Biochemist: The target is the bacterial CRISPR-associated endoribonuclease Cas2: MRMLVFFDLPVVSKADRRAYTVFRRFLLNDGYDMIQFSVYGRILNGTDAAQKHMQRLLANLPSEGSVRVLTVTEKQFASMKLLVGLPLFQEKKVNAAQIALF

The starting design is a 93-residue minibinder: SRREVQEFMDRLIDALFELLDRIEDDPSLTFAEALRRLLDFFDSRARAFRRQFGGVSDPEERRFLFQIYRGASRGLFRYARGVLEAFEAAARQ

Predicted starting complex, target first:
């Protein structure tokens, strides 16, 4: 089993960024790995692991934004597709300051 | 490896938030100056990524790692630019 955490937190203020960093740091320290920006996952070992990590997550929730949790099987997680190479715009330069983005 | 790219992205997020903190703390910066710093930051990070992962011998793995990095970095740039726009909007009030 694997537990996925999806979050959308404000980042505009310094306090918002600190809260974001605190929550991200908690996830890393609690054994989650980054799947992508604001999406983290961890392996659940044994029958009680889901309840244990859910309780720890609930004790460390940020005060604003949203946090969503989904538990999936290892087979379901292994079937996740990475759809890369989605060029939403040409790599043509918009201006000189934006050329180095990619 | 994917783990190494994840660690690189974690450090990038930390450094990006530190940059945004410094921009927020400097009321003398114009939006254009702040945006230039943001673009220079991502340019520097793209060069660092190329240095660390450009030597991966398997061309398919190398291309895959760069696609992951490019996609994640574009999302981060959009969020950070949105933060700079919010800073400017707040300063006008």
């Amino acid at each position: 089993m694997r537990m996925l955490v999806f979050f959308d937190l404000p980042v505009v203020s310094k306090a918002d960024r600190r809260a974001y960093t605190v929550f991200r740091r908690f996830l890393l320290n609690d054994g989650y790995d980054m799947i992508q920006f604001s999406v983290y996952g961890r392996i659940l070992n044994g029958t009680d692991a889901a309840q244990k990590h859910m309780q720890r997550l609930l004790a460390n929730l940020p005060s604003e934004g949203s946090v969503r949790v989904l538990t999936v099987t290892e087979k379901q997680f292994a079937s996740m597709k990475l759809l890369v190479g989605l060029p939403l715009f040409q790599e043509k330069k918009v201006n000189a300051a934006q050329i180095a983005l990619f | 490896s994917r783990r190494e790219v994840q660690e690189f992205m974690d450090r990038l997020i930390d450094a990006l938030f530190e940059l945004l903190d410094r921009i927020e703390d400097d009321p003398s910066l114009t939006f254009a100056e702040a945006l230039r710093r943001l673009l220079d930051f991502f340019d520097s990070r793209a060069r660092a990524f190329r240095r660390q992962f450009g030597g991966v011998s398997d061309p398919e793995e190398r291309r895959f790692l760069f696609q992951i990095y490019r996609g994640a970095s574009r999302g981060l740039f959009r969020y950070a630019r949105g933060v700079l726009e919010a800073f400017e909007a707040a300063a006008r009030q």

Where do they meet?

Structural biologist: Binder helix 1 lies against the target helix carrying Lys14, Arg17, Tyr20 and Arg24, and reaches Met34 on a strand. Helix 3 meets target loop residues, including Val11, Val12, Phe37, Leu82 and Phe102. All structures and outcomes here are computed, with no experimental confirmation.

Biochemist: With the start as our working design, which is predicted to bind more strongly, that or the Asp21Pro mutant?

Structural biologist: The working design, by far. Binder Asp21 rests against target Lys14 and forms a salt bridge with Arg17. Proline removes the charge and may distort helix 1, and the mutant cannot be placed reliably.

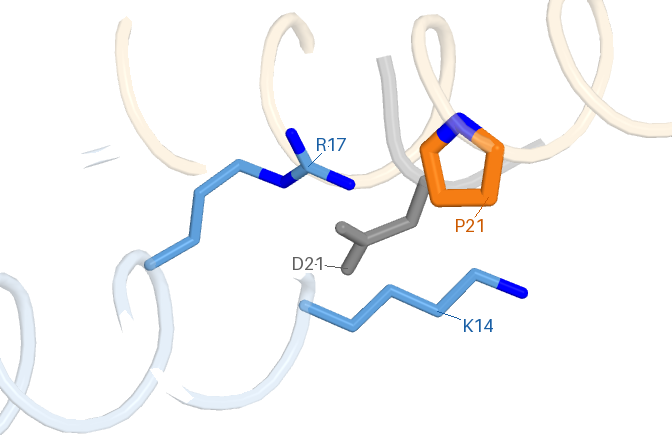
Asp21Pro near target Lys14 and Arg17, with the old side chain gray, the new one orange and target residues blue. Throughout, dashed lines are the polar contacts of just the one model drawn; some don't hold up in repeat predictions, and the text doesn't count them.

Biochemist: Can Asp10Thr out-bind the working design in the predictions?

Structural biologist: No, it ties. The binder shifts and loses a salt bridge to target Arg24, with threonine only grazing Arg24 and Leu28. That bridge seems dispensable.

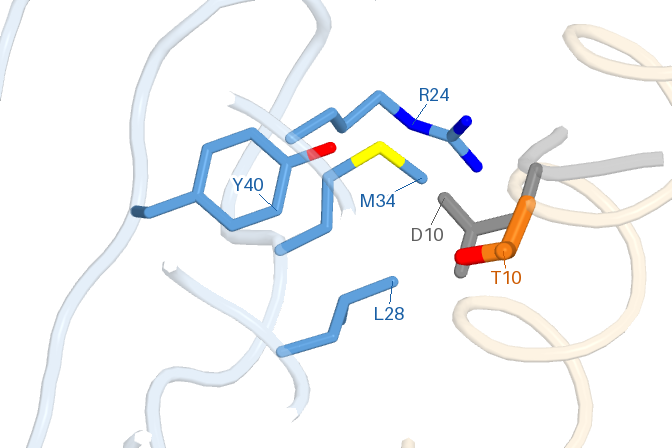
Asp10Thr with target Arg24, Leu28, Met34 and Tyr40.

Biochemist: Would Glu24Tyr disrupt predicted binding?

Structural biologist: Yes, it is expected to weaken. The binder's glutamate pairs with target Arg17 and hydrogen-bonds to the backbone of Lys14. Tyrosine, bulky and neutral, merely brushes them, and the pose changes.

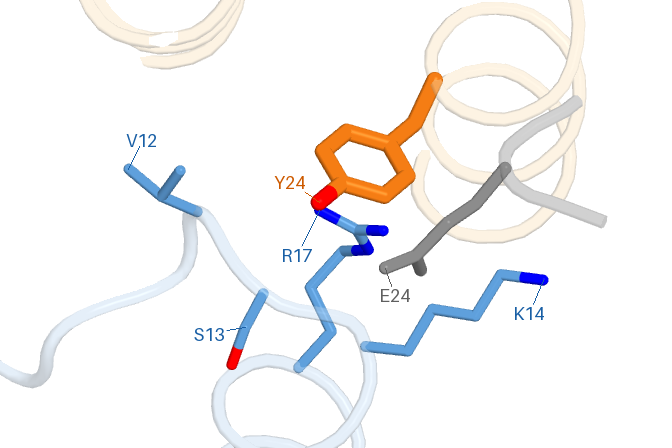
Glu24Tyr with target Val12, Ser13, Lys14 and Arg17.

Biochemist: Does Arg74Glu make the modelled binder stick better?

Structural biologist: No, predicted binding stays roughly level. This helix 3 arginine leans on target Phe89 and Phe102, while glutamate finds no lasting partner, so those contacts appear to matter little here.

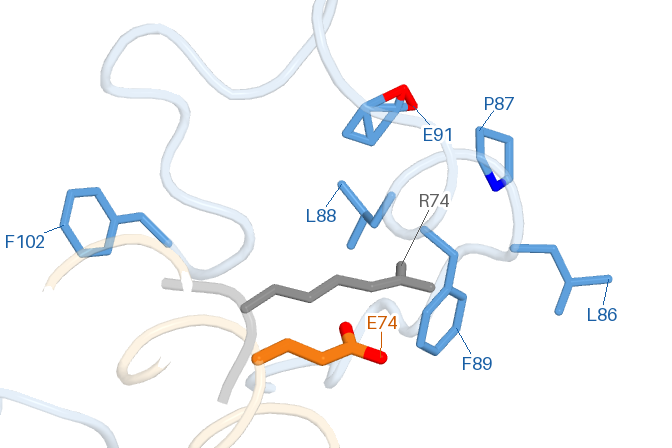
Arg74Glu with target residues including Phe89, Glu91 and Phe102.

Biochemist: Say we put in Asp21Leu. Gain, loss, or no real change?

Structural biologist: A large predicted loss, with no dependable placement on the target. Leucine suits a helix but cannot pair with target Arg17, suggesting that proline's trouble goes beyond helix distortion.

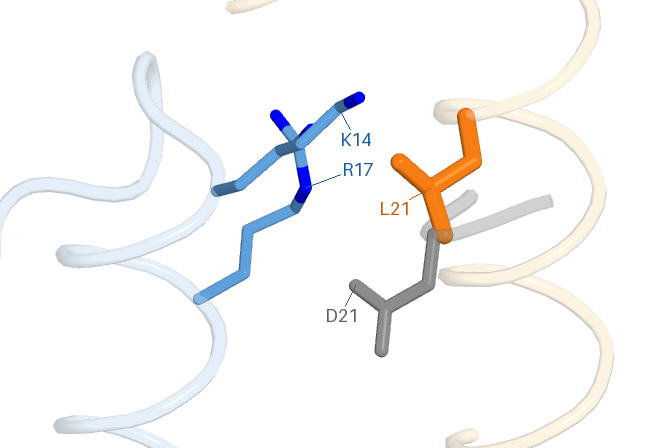
Asp21Leu with target Lys14 and Arg17.

Biochemist: How does Asp10Leu rank against the working design?

Structural biologist: The mutant is predicted to bind more strongly, and becomes the working design. In place of the salt bridge, leucine nestles against target Arg24, Leu28 and Met34, with a backbone hydrogen bond to Arg24. As the pose adjusts, binder Tyr79 trades contact with target Phe37 for a hydrogen bond to the Val11 backbone. Since threonine only ties, the benefit probably comes from filling a nonpolar patch.

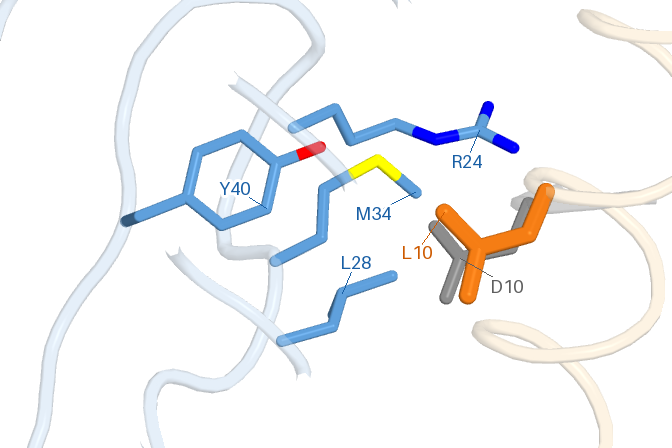
Asp10Leu with target Arg24, Leu28, Met34 and Tyr40.

Biochemist: Is Phe42Leu expected to out-bind this working design?

Structural biologist: No, they come out even. Neither side chain at this helix 2 position keeps hold of the target.

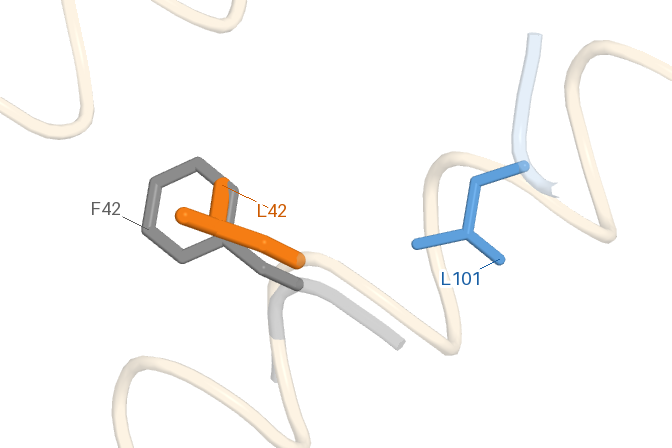
Phe42Leu with target Leu101.

Biochemist: Would Arg50Glu disrupt modelled binding?

Structural biologist: No, it looks undisturbed. The pose moves, but neither residue on helix 2 engages the target consistently, which may explain why reversing the charge is tolerated.

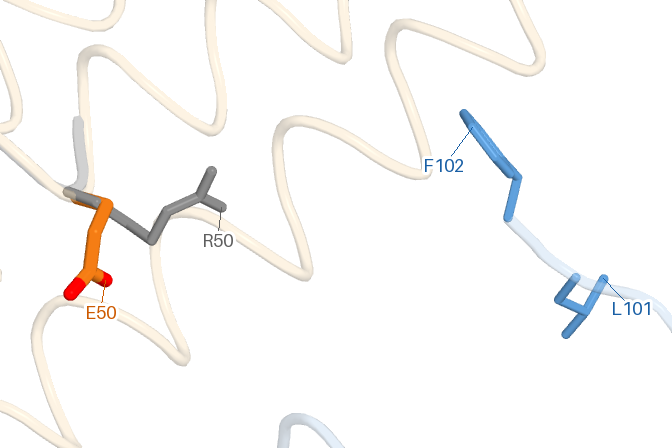
Arg50Glu with target Leu101 and Phe102.

Biochemist: Does Ala46Asn improve the predicted grip?

Structural biologist: No, it stays about where it was. Asparagine reaches from helix 2 to target Leu101 in a shifted pose, a contact alanine lacks, but with no evident benefit.

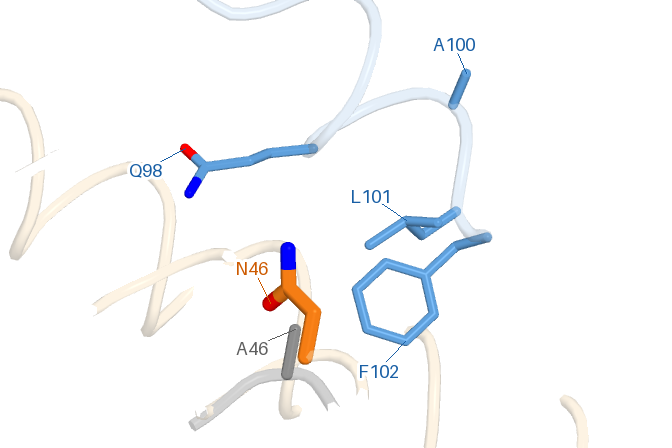
Ala46Asn with target Gln98, Ala100, Leu101 and Phe102.

Biochemist: Suppose we introduce Phe64Tyr. Gain, loss, or neither?

Structural biologist: A predicted gain, and the edit is kept. Both rings sit against target Leu82. Further along helix 3, binder Arg74 gains a hydrogen bond to the backbone of target Gly85, and binder Arg78 a salt bridge to target Glu91. The added hydroxyl has no clear partner, so the effect may be indirect.

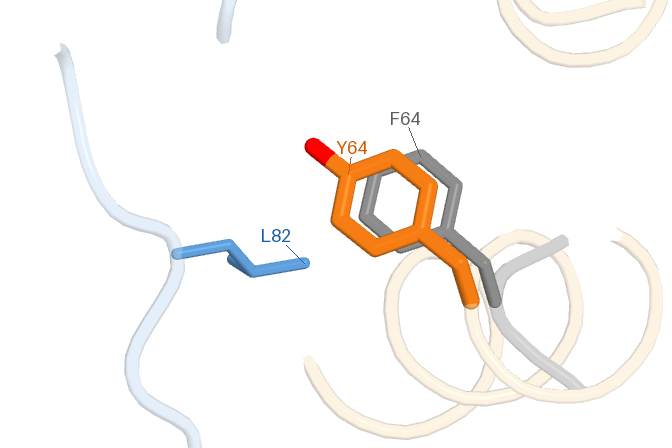
Phe64Tyr with target Leu82.

Biochemist: Which is computed to bind more strongly, Leu20Val or the working design?

Structural biologist: The working design. Both residues touch target Arg17, and the mutant even adds contacts elsewhere, so the contacts don't explain it. Valine is shorter and less favorable in helices, and either could matter.

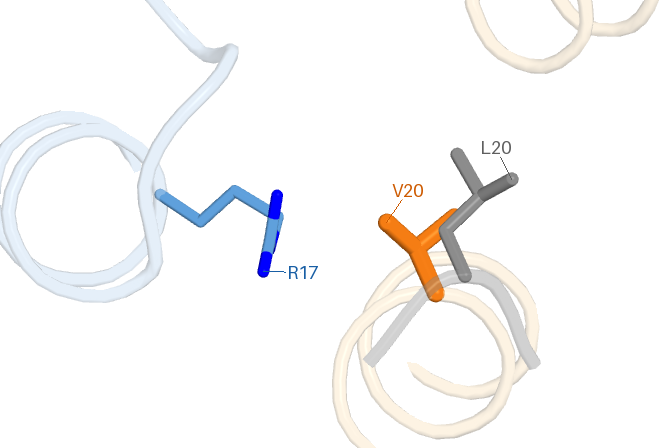
Leu20Val with target Arg17.

Biochemist: Can Leu39Gln beat the working design?

Structural biologist: No, the prediction is a tie. This helix 2 leucine has no regular target partner, and glutamine just skims target Val94. Contacts around target Val11 rearrange with no apparent net effect.

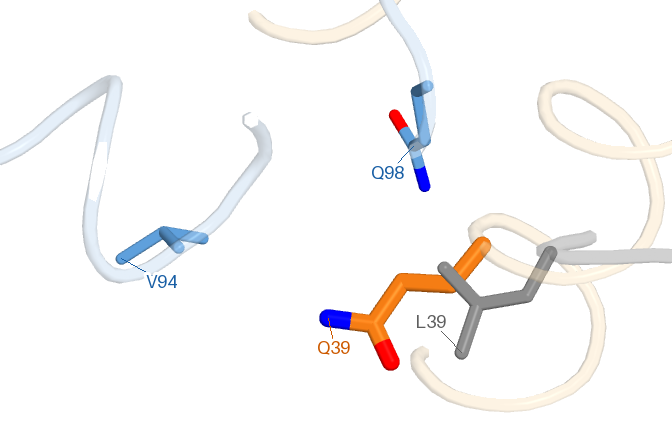
Leu39Gln with target Val94 and Gln98.

Biochemist: Would Tyr79Met disrupt predicted binding?

Structural biologist: No, it enhances it, and the edit joins the working design. Methionine gives up tyrosine's hydrogen bond to the target Val11 backbone but fits against both Val11 and Phe37. The binder resettles, losing its Arg78 salt bridge while bringing its Val83 and Ala86 onto target Val12. A flexible nonpolar chain plausibly lets helix 3 fit these greasy loops better.

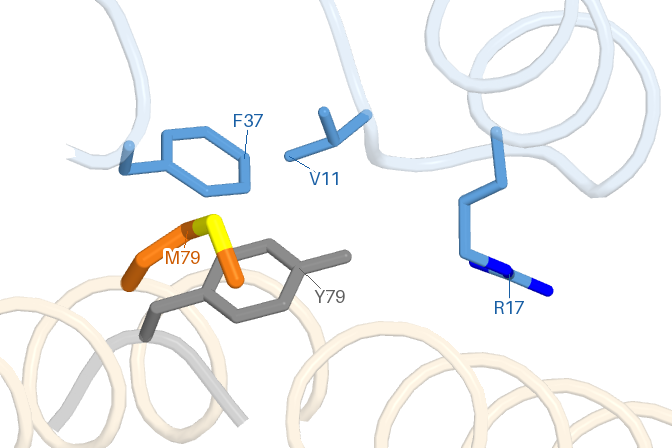
Tyr79Met with target Val11, Arg17 and Phe37.

Biochemist: Does Asp21Arg make the modelled binder stick better?

Structural biologist: No, predicted binding is far worse. The salt bridge to target Arg17 disappears, and arginine hardly meets either Lys14 or Arg17. Its positive charge is probably repelled by theirs.

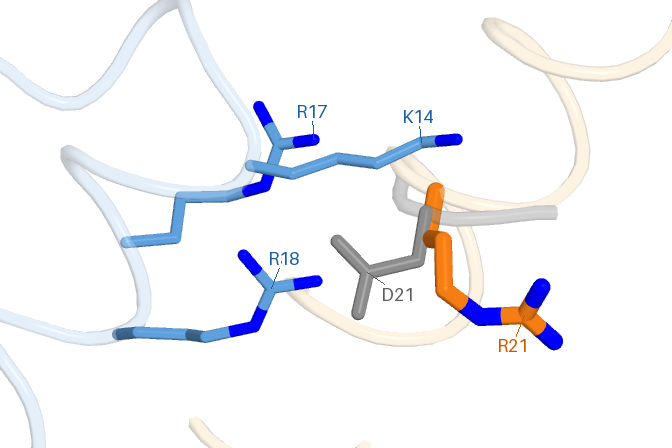
Asp21Arg with target Lys14, Arg17 and Arg18.

Biochemist: Say we make Phe66Leu. Gain, loss, or little change?

Structural biologist: A predicted loss. In the working design, this helix 3 ring lies against target Phe102, and leucine fails to maintain that contact. The pose also shifts, and binder Arg74 loses its bond to target Gly85. The aromatic pairing may steady this region.

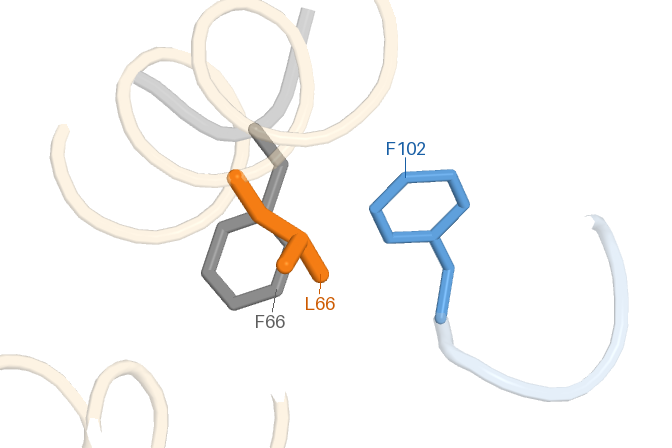
Phe66Leu with target Phe102.

Biochemist: Rank Asp25Leu against the working design. Which has stronger predicted binding?

Structural biologist: Neither; they look equivalent. Binder Asp25 forms a salt bridge with target Lys14, while leucine has no stable contact, so that bridge appears expendable.

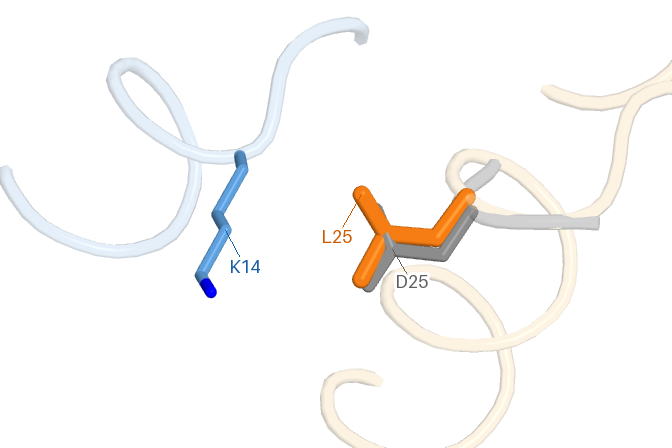
Asp25Leu with target Lys14.

Biochemist: Can Ser73Met out-bind the working design in the predictions?

Structural biologist: No, it falls short. At this stage neither residue holds a target contact, yet binder Leu10, Ile13 and Phe17 each lose one. The extra bulk on helix 3 may disturb how helix 1 sits.

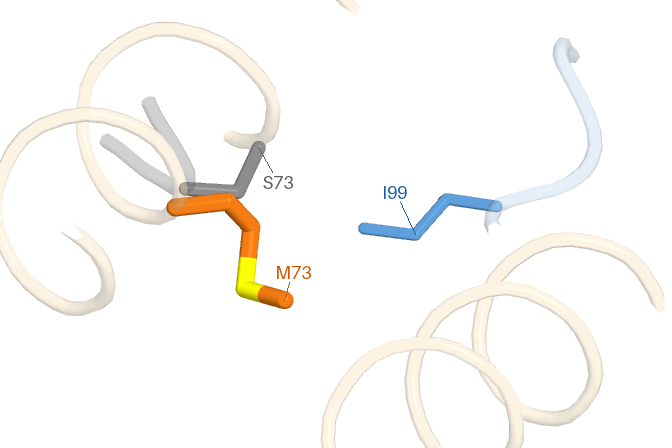
Ser73Met with target Ile99.

Biochemist: Would Asp25Asn disrupt modelled binding?

Structural biologist: Yes, severely. The bridge to target Lys14 goes, the binder moves, and its Leu10 and Ile13 leave target Met34. Leucine gives up the same bridge harmlessly, so charge loss alone cannot explain this. The altered pose may be responsible, though why asparagine causes it is unclear.

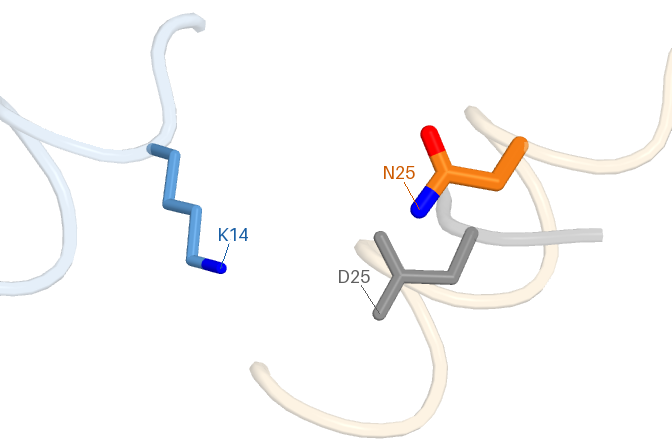
Asp25Asn with target Lys14.

Biochemist: Which design comes out best overall?

Structural biologist: The one carrying Asp10Leu, Phe64Tyr and Tyr79Met, predicted to bind far better than the start: SRREVQEFMLRLIDALFELLDRIEDDPSLTFAEALRRLLDFFDSRARAFRRQFGGVSDPEERRYLFQIYRGASRGLFRMARGVLEAFEAAARQ

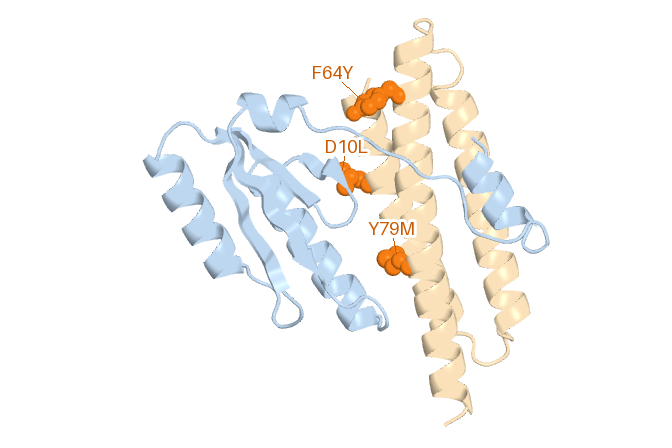
The final complex, with the target pale blue, the binder pale orange and side chains that differ from the start as orange spheres.

Biochemist: What does this target want from a binder?

Structural biologist: On helix 1, the predictions favor acidic Asp21 and Glu24 facing target Lys14 and Arg17, leucine over valine at position 20, and leucine at position 10 for the patch around target Leu28 and Met34. On helix 3, they favor Tyr64 by target Leu82, aromatic Phe66 by target Phe102, and flexible, nonpolar Met79 against target Val11 and Phe37. The helix 2 edits make little difference.

They argue against removing the acid at binder position 21 or 24, and against methionine's bulk at 73. Position 25 tolerates leucine but not asparagine, so even a conservative-looking edit needs checking.